# Notebook: a minibinder against a DUF4277 domain-containing protein

The target is the DUF4277 domain-containing protein from *Sulfobacillus thermosulfidooxidans*.

Target sequence: MNTPMPTPLVVGAGPVIRALCEEIGLVEAVNQTVAWDAQRCHLSPGERIFALIVNLLTARQPLYRVHAQFQLTDVPLLLGSGRTAADFTDDALGRALDKVAAAGGATVFSAVATRALLHDHY

Starting binder, 68 residues: MSRKERIVKRVRETLEELVKRHPDKKIAGPMILLNGKLKVLDPELDPDVKGSNEEIIEKYIKYVEEFL

Co-folded model of the target and the binder:
């Protein structure tokens, strides 16, 4: 008789990180600060930065392994409806970092921090 | 509802939806608490992480409340 082993669902801190980022409006703040074209980009820069944050705080994988790590979780629920692990290649994540650099990291950080402070005070 | 209460509620909702979408799977993977303690939600690494996904969710929520 085979004793079935349950297939793991890798969750880690993902739900906490998502809830925190949603509470402060991180994705929206990045998208409002970084120049991007929704018609040409499958993922917004904010979505890409959010995925990078999830990776840095949970799996701590280098960029080239992020898509493999995300294949072990529920990408649409954690990272956005209509998303798959294939959407998070190291090239796509690197391009998001380039857009943040082009907008100025201090400017992006200020927009996120300002939004977090305003939300917290209302 | 406080910021802490909103975050905890959202985390619980996410975990409950994950279990609903994956009834054949068991919650696993490390969770790092920023208060300097590493907590692991992995039955192979933590013998206290046993039981149903519902029991694991309650332990997860307790860790989140301790963090916040």
């Amino acid at each position: 008789m085979n004793t079935p082993m349950p297939t793991p669902l890798v969750v880690g801190a993902g739900p906490v990180i998502r809830a925190l980022c949603e509470e402060i409006g991180l994705v929206e703040a990045v998208n409002q600060t970084v120049a991007w074209d929704a018609q040409r980009c499958h993922l917004s820069p904010g979505e890409r930065i959010f995925a990078l944050i999830v990776n840095l705080l949970t799996a701590r994988q280098p960029l080239y392994r992020v898509h493999a790590q995300f294949q072990l979780t529920d990408v649409p629920l954690l990272l956005g409806s209509g998303r798959t692990a294939a959407d998070f290649t190291d090239d796509a994540l690197g391009r998001a970092l380039d857009k943040v650099a082009a907008a100025g990291g201090a400017t992006v950080f200020s927009a996120v921090a300002t939004r977090a402070l305003l939300h917290d005070h209302y | 509802m406080s910021r802490k209460e909103r975050i905890v509620k959202r985390v619980r909702e996410t975990l409950e939806e994950l279990v609903k979408r994956h009834p054949d799977k068991k919650i696993a993977g490390p969770m790092i608490l920023l208060n300097g303690k590493l907590k692991v939600l992995d039955p192979e690494l933590d013998p206290d992480v046993k039981g149903s996904n519902e029991e694991i969710i309650e332990k997860y929520i307790k860790y989140v409340e301790e963090f916040l």

Every structure and every outcome below is computed by a structure prediction model, and none has been checked by experiment.

## 1. L38V + P43L + E44R

The parent sequence here is the starting binder. L38 sits in strand 3 and P43 in a loop, both without lasting contact with the target. E44, in strand 4, only grazes the target's M5. The swaps trim one aliphatic side chain, replace a proline with leucine, and reverse a charge.

The L38V + P43L + E44R mutant binds the target better, probably. All three swaps are carried into the new parent sequence.

None of the new side chains settles on the target. The gains are nearby: the backbone of the binder's A28 now hydrogen-bonds with the backbone of the target's G12, and the binder's M31 rests on G12 too. These may contribute, but the contacts don't show which swap matters.

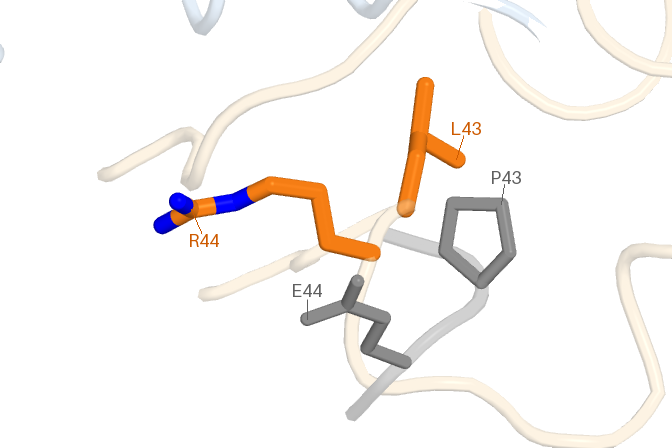
Close-up of P43L and E44R, with the old binder laid onto the new pose; old side chains are gray and new ones orange, and no target residue (blue elsewhere) is close enough to be drawn. The close-ups each come from a single predicted structure, whose polar contacts are dashed; some don't hold up in repeat predictions, and the text doesn't count them.

## 2. R10W

R10 lies on helix 1. It packs against the target's A19 and forms a salt bridge with the target's E22, but it also sits near the target's R18, a like charge. The swap trades a long cation for the largest aromatic side chain.

For binding to the target, R10W is predicted to be harmful. The parent sequence stands.

W10 covers the target's R18, A19 and E22, so contact at the site itself is not lacking. The loss shows up at a neighbor: the binder's R3 gives up its hydrogen bond to the backbone of the target's A116 and its packing on D120. The bulk of the indole may be what disturbs this end of the helix.

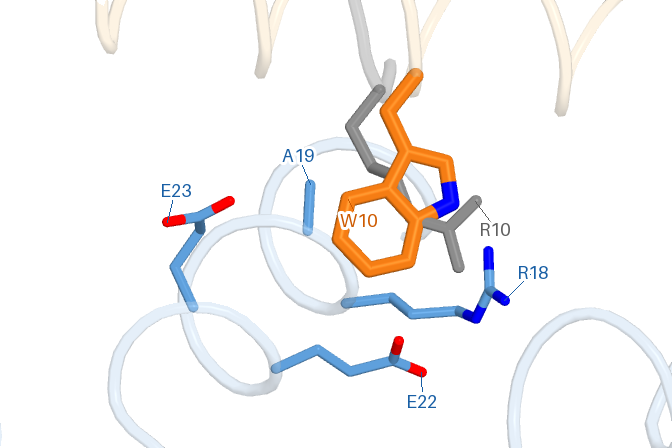
Close-up of R10W beside the target's R18, A19, E22 and E23.

## 3. R10M + E17K + L33F

R10 has the same surroundings as before: A19, E22 and the like-charged R18 of the target. E17, further along helix 1, packs against the target's L77. L33, in strand 2, touches the target's V16.

Once R10M + E17K + L33F is made, the interaction with the target is undermined, by the model's reckoning. The parent sequence is unchanged.

M10 still packs on A19 and E22 without the salt bridge, and K17 still lies on L77. F33 loses V16, while the binder's M31 leaves the target's A13 and G12. Less apolar contact around strand 2 is one plausible reason, though the mutant cannot say which swap does the damage.

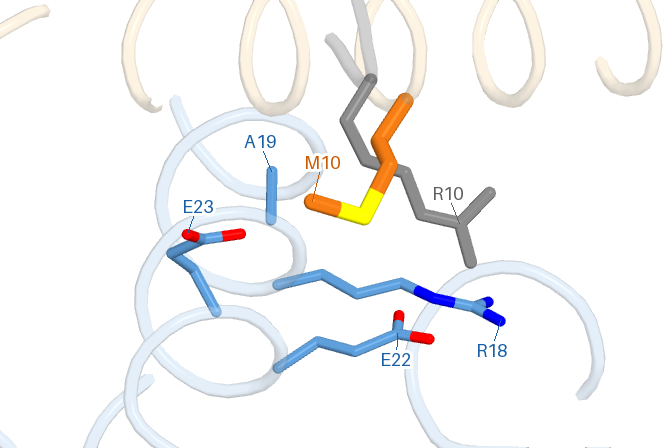
Close-up of R10M beside the target's R18, A19, E22 and E23.

## 4. E17Q + P30E

E17 again starts out packed on the target's L77. P30, in strand 2, brushes the target's G12 and A13. One swap removes a negative charge while keeping the side chain's size; the other introduces a negative charge in place of proline.

The interface with the target after E17Q + P30E is plausibly more stable. Both swaps join the parent sequence.

Q17 stays on L77, and E30 points at nothing on the target. The whole pose shifts. The binder's L43 now packs on the target's V11, and their backbones hydrogen-bond; R21 reaches L77. In exchange, T14 leaves L77, L15 loosens from P15 and L18 leaves L9. The new apolar contact at L43 may outweigh those losses, but neither swap can be credited alone.

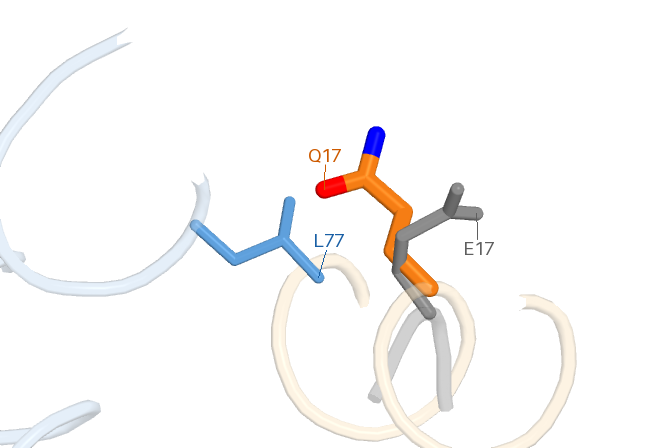
Close-up of E17Q beside the target's L77.

## 5. V40A + L41M + L68E

V40 and L41 belong to strand 3. V40 makes no lasting target contact, and L41 just reaches the target's G12 and A13. L68, the binder's last residue, skims the target's L20.

Scoring V40A + L41M + L68E suggests poorer predicted binding to the target. The parent sequence stands.

A40, M41 and E68 all end up away from the target, while the binder's T14 regains L77. The light apolar touches at positions 41 and 68 are gone, which may cost something, but the three swaps are not separated.

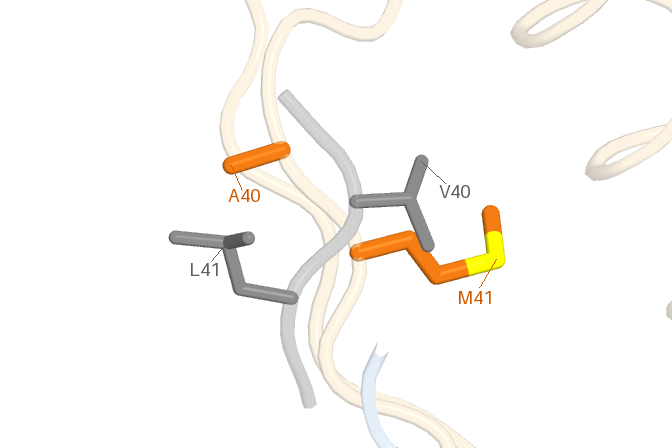
Close-up of V40A and L41M, with the old binder laid onto the new pose; no target residue is close enough to be drawn.

## 6. M31F

M31 is in strand 2. In the current parent sequence it has no lasting contact with the target, so the swap puts an aromatic ring where a flexible side chain was already clear of the interface.

Following M31F, the modelled binder–target complex shows improved binding. F31 is carried forward.

F31 does not settle on the target either. Elsewhere, the binder's R10 packs on the target's E22 and is no longer crowded by the like-charged R18, while the binder's D46 lets go of P8. The contacts offer no direct explanation for a benefit from residue 31 itself.

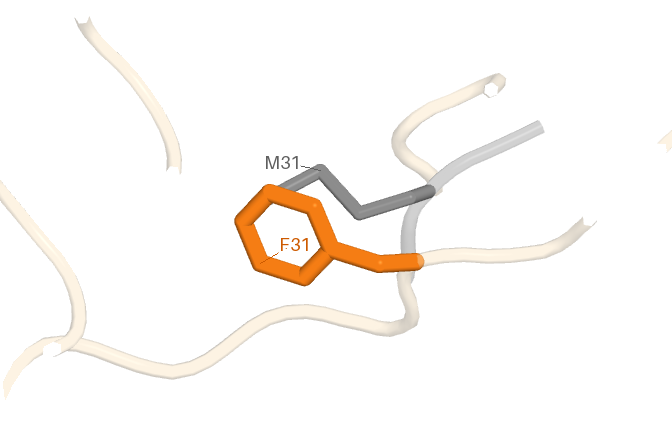
Close-up of M31F, with no target residue close enough to be drawn.

## 7. L15A + L18K + D46G

L15 and L18 are on helix 1. L15 lightly touches the target's V11 and P15; L18 is better buried, against V11, D74 and L77. D46, in strand 4, grazes the target's P8.

The L15A + L18K + D46G mutant binds the target far worse, probably. The parent sequence is kept.

A15 retains only a faint touch on V11. K18 lies along L9 and L77 and hydrogen-bonds to the backbone of the target's V10, but it leaves V11. G46 reaches nothing. The pose shifts, and L43 loses its backbone hydrogen bond with V11. Shrinking one leucine and charging another probably weakens the apolar seam, though the shares are unknown.

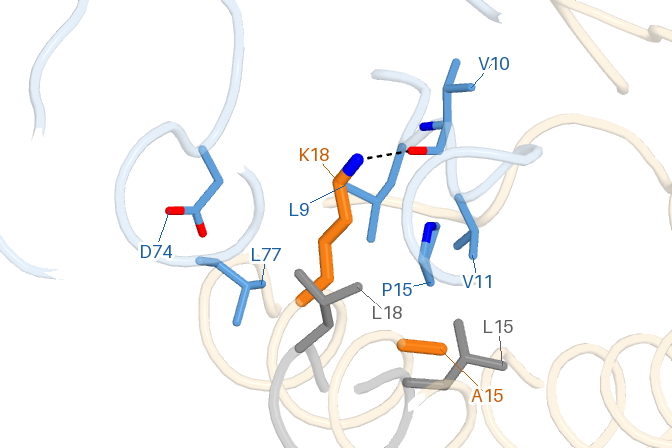
Close-up of L15A and L18K beside the target's L9, V10, V11, P15, D74 and L77.

## 8. R3E + R44M

R3, near the start of helix 1, forms salt bridges with the target's E23 and D120 and hydrogen-bonds to the backbone of A116. R44, in strand 4, lightly touches the target's P8, L9 and V11.

For binding to the target, R3E + R44M is predicted to be severely harmful. The parent sequence stands.

E3 still lies against E23, but now as one acid beside another, with D120 also close. M44 packs on P8, while the binder's L43 and L45 lose contacts with G12 and V11. The reversed charge among acidic target residues is the likeliest cause, although R44M is not tested separately.

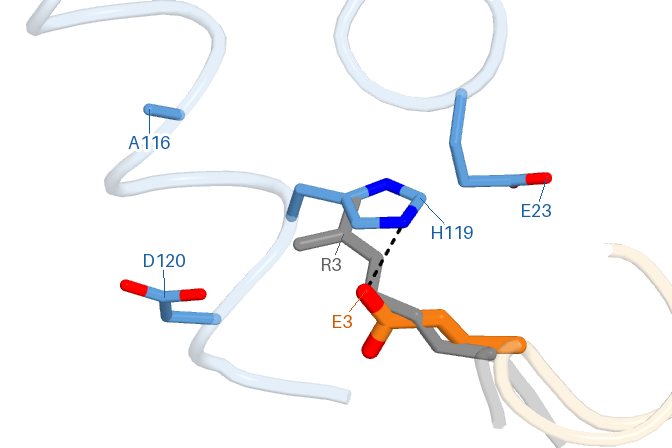
Close-up of R3E beside the target's E23, A116, H119 and D120.

## 9. R6E + L15M

R6, one helical turn after R3, forms a salt bridge with the target's E23. L15 lightly touches V11 and P15. The mutant reverses the first side chain's charge and makes the second longer and more flexible.

Once R6E + L15M is made, the predicted interaction with the target is strongly undermined. Neither swap is kept.

E6 sits against E23 with the same charge, and the binder's R3 loses its own salt bridge with E23. M15 actually packs more firmly on P15. Repulsion at E23 is therefore the more natural suspect, though the pair remains unseparated.

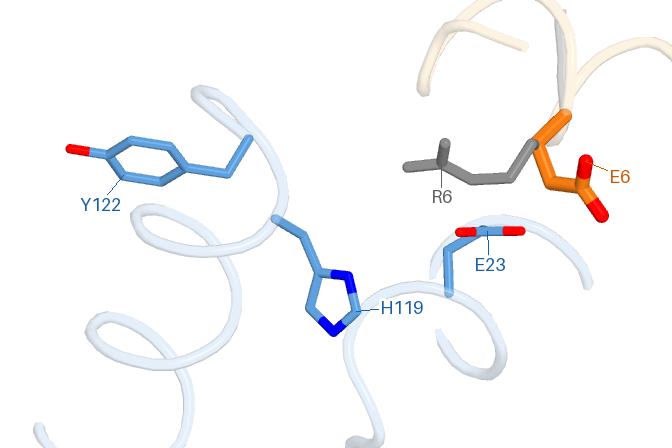
Close-up of R6E beside the target's E23, H119 and Y122.

## 10. H22Y

H22 occupies the loop just after helix 1. It packs on the target's L9 and hydrogen-bonds to D74. Tyrosine is also aromatic and can also hydrogen-bond, but it is larger.

The interface with the target after H22Y is plausibly less stable. H22 stays in the parent sequence.

Y22 keeps the packing on L9 and the hydrogen bond to D74, and even adds packing on D74. The listed contacts don't explain the poorer prediction; the extra size may fit less comfortably in this loop.

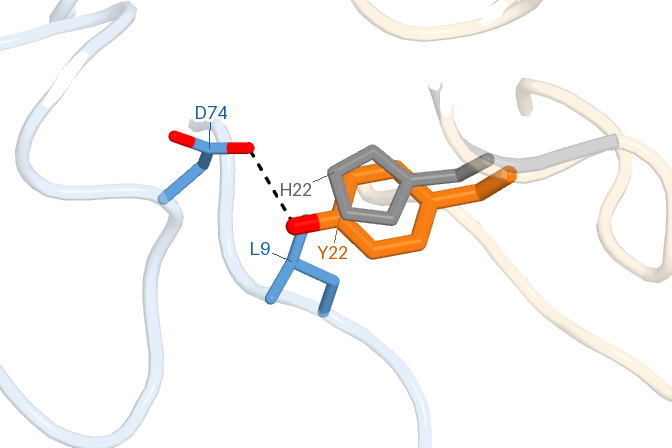
Close-up of H22Y beside the target's L9 and D74.

## 11. I7F + T14L + D46V

I7 packs on the target's L20 and E23 from helix 1. T14, two turns further on, rests on P15. D46, in strand 4, grazes P8.

Scoring I7F + T14L + D46V suggests poorer predicted binding to the target. The parent sequence is unchanged.

F7 moves onto A19 and L20, and L14 spreads over P15, R18, A19 and L77. V46 touches nothing. Meanwhile R3 loses A116 and D120, and R6 loses its salt bridge with E23. The added apolar contact may not repay those polar losses; which swap causes them is unresolved here.

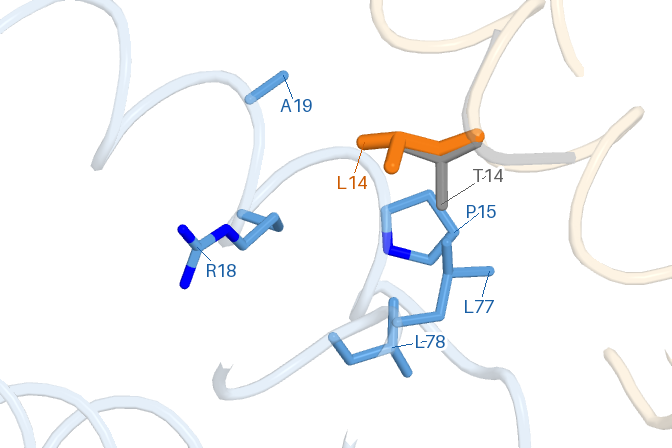
Close-up of T14L beside the target's P15, R18, A19, L77 and L78.

## 12. T14S + L15F + K25E

T14 packs on the target's P15, and its neighbor L15 touches V11 and P15 lightly. K25, in the loop after helix 1, lies against L9.

Following T14S + L15F + K25E, the binder–target complex shows badly impaired binding in the prediction. The parent sequence stands.

S14 merely skims R18 and L77. F15 packs on P15 and L77, but E25 leaves L9 and only brushes T7. The pose shifts, and R3 loses its salt bridge with E23 and its hydrogen bond to A116. The bulkier ring at 15 may force some of this movement, but the swaps are not isolated.

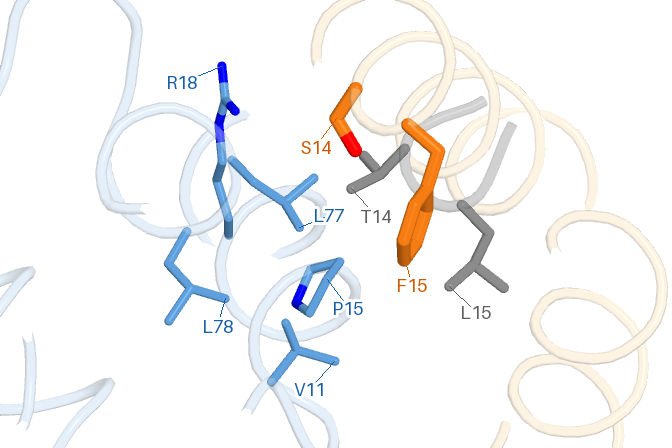
Close-up of T14S and L15F beside the target's V11, P15, R18, L77 and L78.

## 13. R6N + Q17L + D46L

R6 holds its salt bridge with the target's E23, Q17 packs on L77, and D46 grazes P8. The swaps shorten and neutralize the first side chain and make the other two greasy.

The R6N + Q17L + D46L mutant binds the target worse, probably. The parent sequence is kept.

N6 retains a hydrogen bond to E23, L17 stays on L77, and L46 packs on P8. However, L43 leaves G12 and L45 leaves V11. Losing the positive charge opposite E23 is a plausible cost, shared with unknown effects from the other swaps.

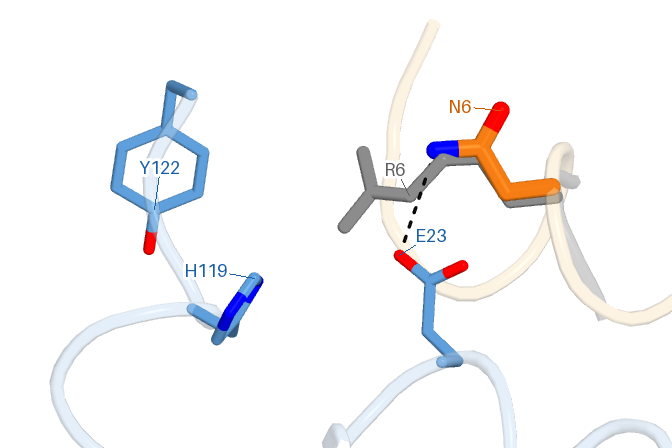
Close-up of R6N beside the target's E23, H119 and Y122.

## 14. L15S

L15 makes its light contact with the target's V11 and P15. This mutant changes nothing else, replacing the leucine with a small polar side chain.

For binding to the target, L15S is predicted to be harmful. L15 remains.

S15 only brushes P15. The binder's T14 gains L77, but L43, L45 and P47 lose contacts with G12, V11 and T7. A small polar group probably fills this apolar spot less well.

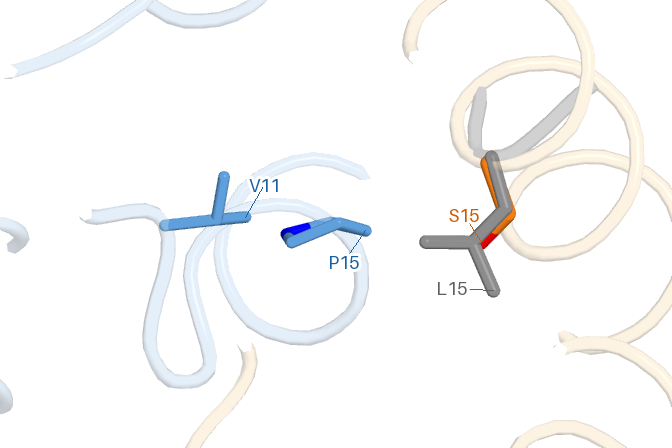
Close-up of L15S beside the target's V11 and P15.

## 15. T14L

T14 rests on the target's P15. The swap, seen earlier in company, is now made alone.

Once T14L is made, the interaction with the target is preserved as in the parent sequence, according to the prediction. T14 is retained.

L14 packs on P15, R18 and L77, yet R10 drifts back towards the like-charged R18 and leaves its packing on E22. Extra apolar contact may be offset by that change.

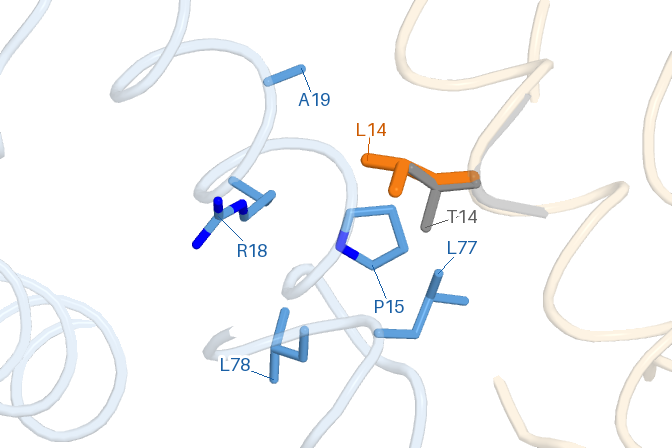
Close-up of T14L beside the target's P15, R18, A19, L77 and L78.

## 16. R10F

R10 packs on the target's A19 and E22 and holds a salt bridge with E22. Phenylalanine gives up the charge but is smaller than the tryptophan tried earlier.

The interface with the target after R10F is plausibly as stable as before. The parent sequence stays as it is.

F10 packs on R18, A19 and E22. Contact from the ring may compensate for the lost salt bridge.

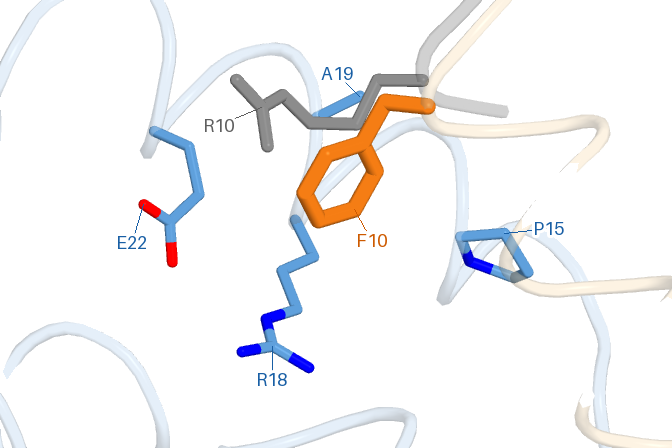
Close-up of R10F beside the target's P15, R18, A19 and E22.

## The resulting design

The best design is the parent sequence from trial 6, carrying L38V + P43L + E44R + E17Q + P30E + M31F. It is predicted to bind far better than the starting binder.

Final binder: MSRKERIVKRVRETLEQLVKRHPDKKIAGEFILLNGKVKVLDLRLDPDVKGSNEEIIEKYIKYVEEFL

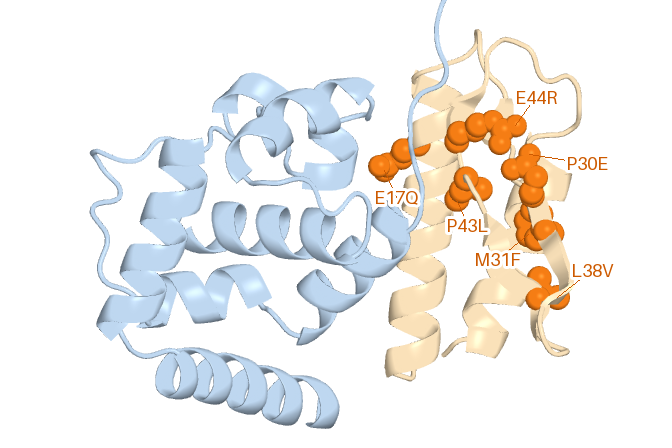
The whole final complex, target pale blue and binder pale orange, with the side chains that differ from the start as orange spheres.

## What this target wants from a binder

The predictions favor positive charge at the start of helix 1. R3 faces the target's E23 and D120, and R6 faces E23; mutants with an acid at either position fare far worse, though always with a second swap present. Position 10 is more forgiving: arginine and phenylalanine come out level, tryptophan worse.

Along the same helix, the predictions favor apolar side chains against the target's V11, P15 and L77. Leucine at 15 is preferred to serine, and no mutant with alanine, methionine or phenylalanine there improves, though those came with other swaps. L18 is best left apolar on present evidence. Position 14 accepts threonine or leucine equally. Glutamine at 17 suits L77 within a successful pair, without proof that it earns the credit.

After the helix, H22 is favored over tyrosine beside L9 and D74. L43 and L45 join their backbones to the target's V11, G12 and L9 while packing on that same stretch, so an edge strand with greasy side chains looks useful. V11, Y60 and V64 cover V16 but are untested. F31 helps without touching the target, a reminder that contacts don't explain everything.

What to avoid, on these predictions, is acid near E23 and D120, small polar groups at 15, and oversized rings at 10.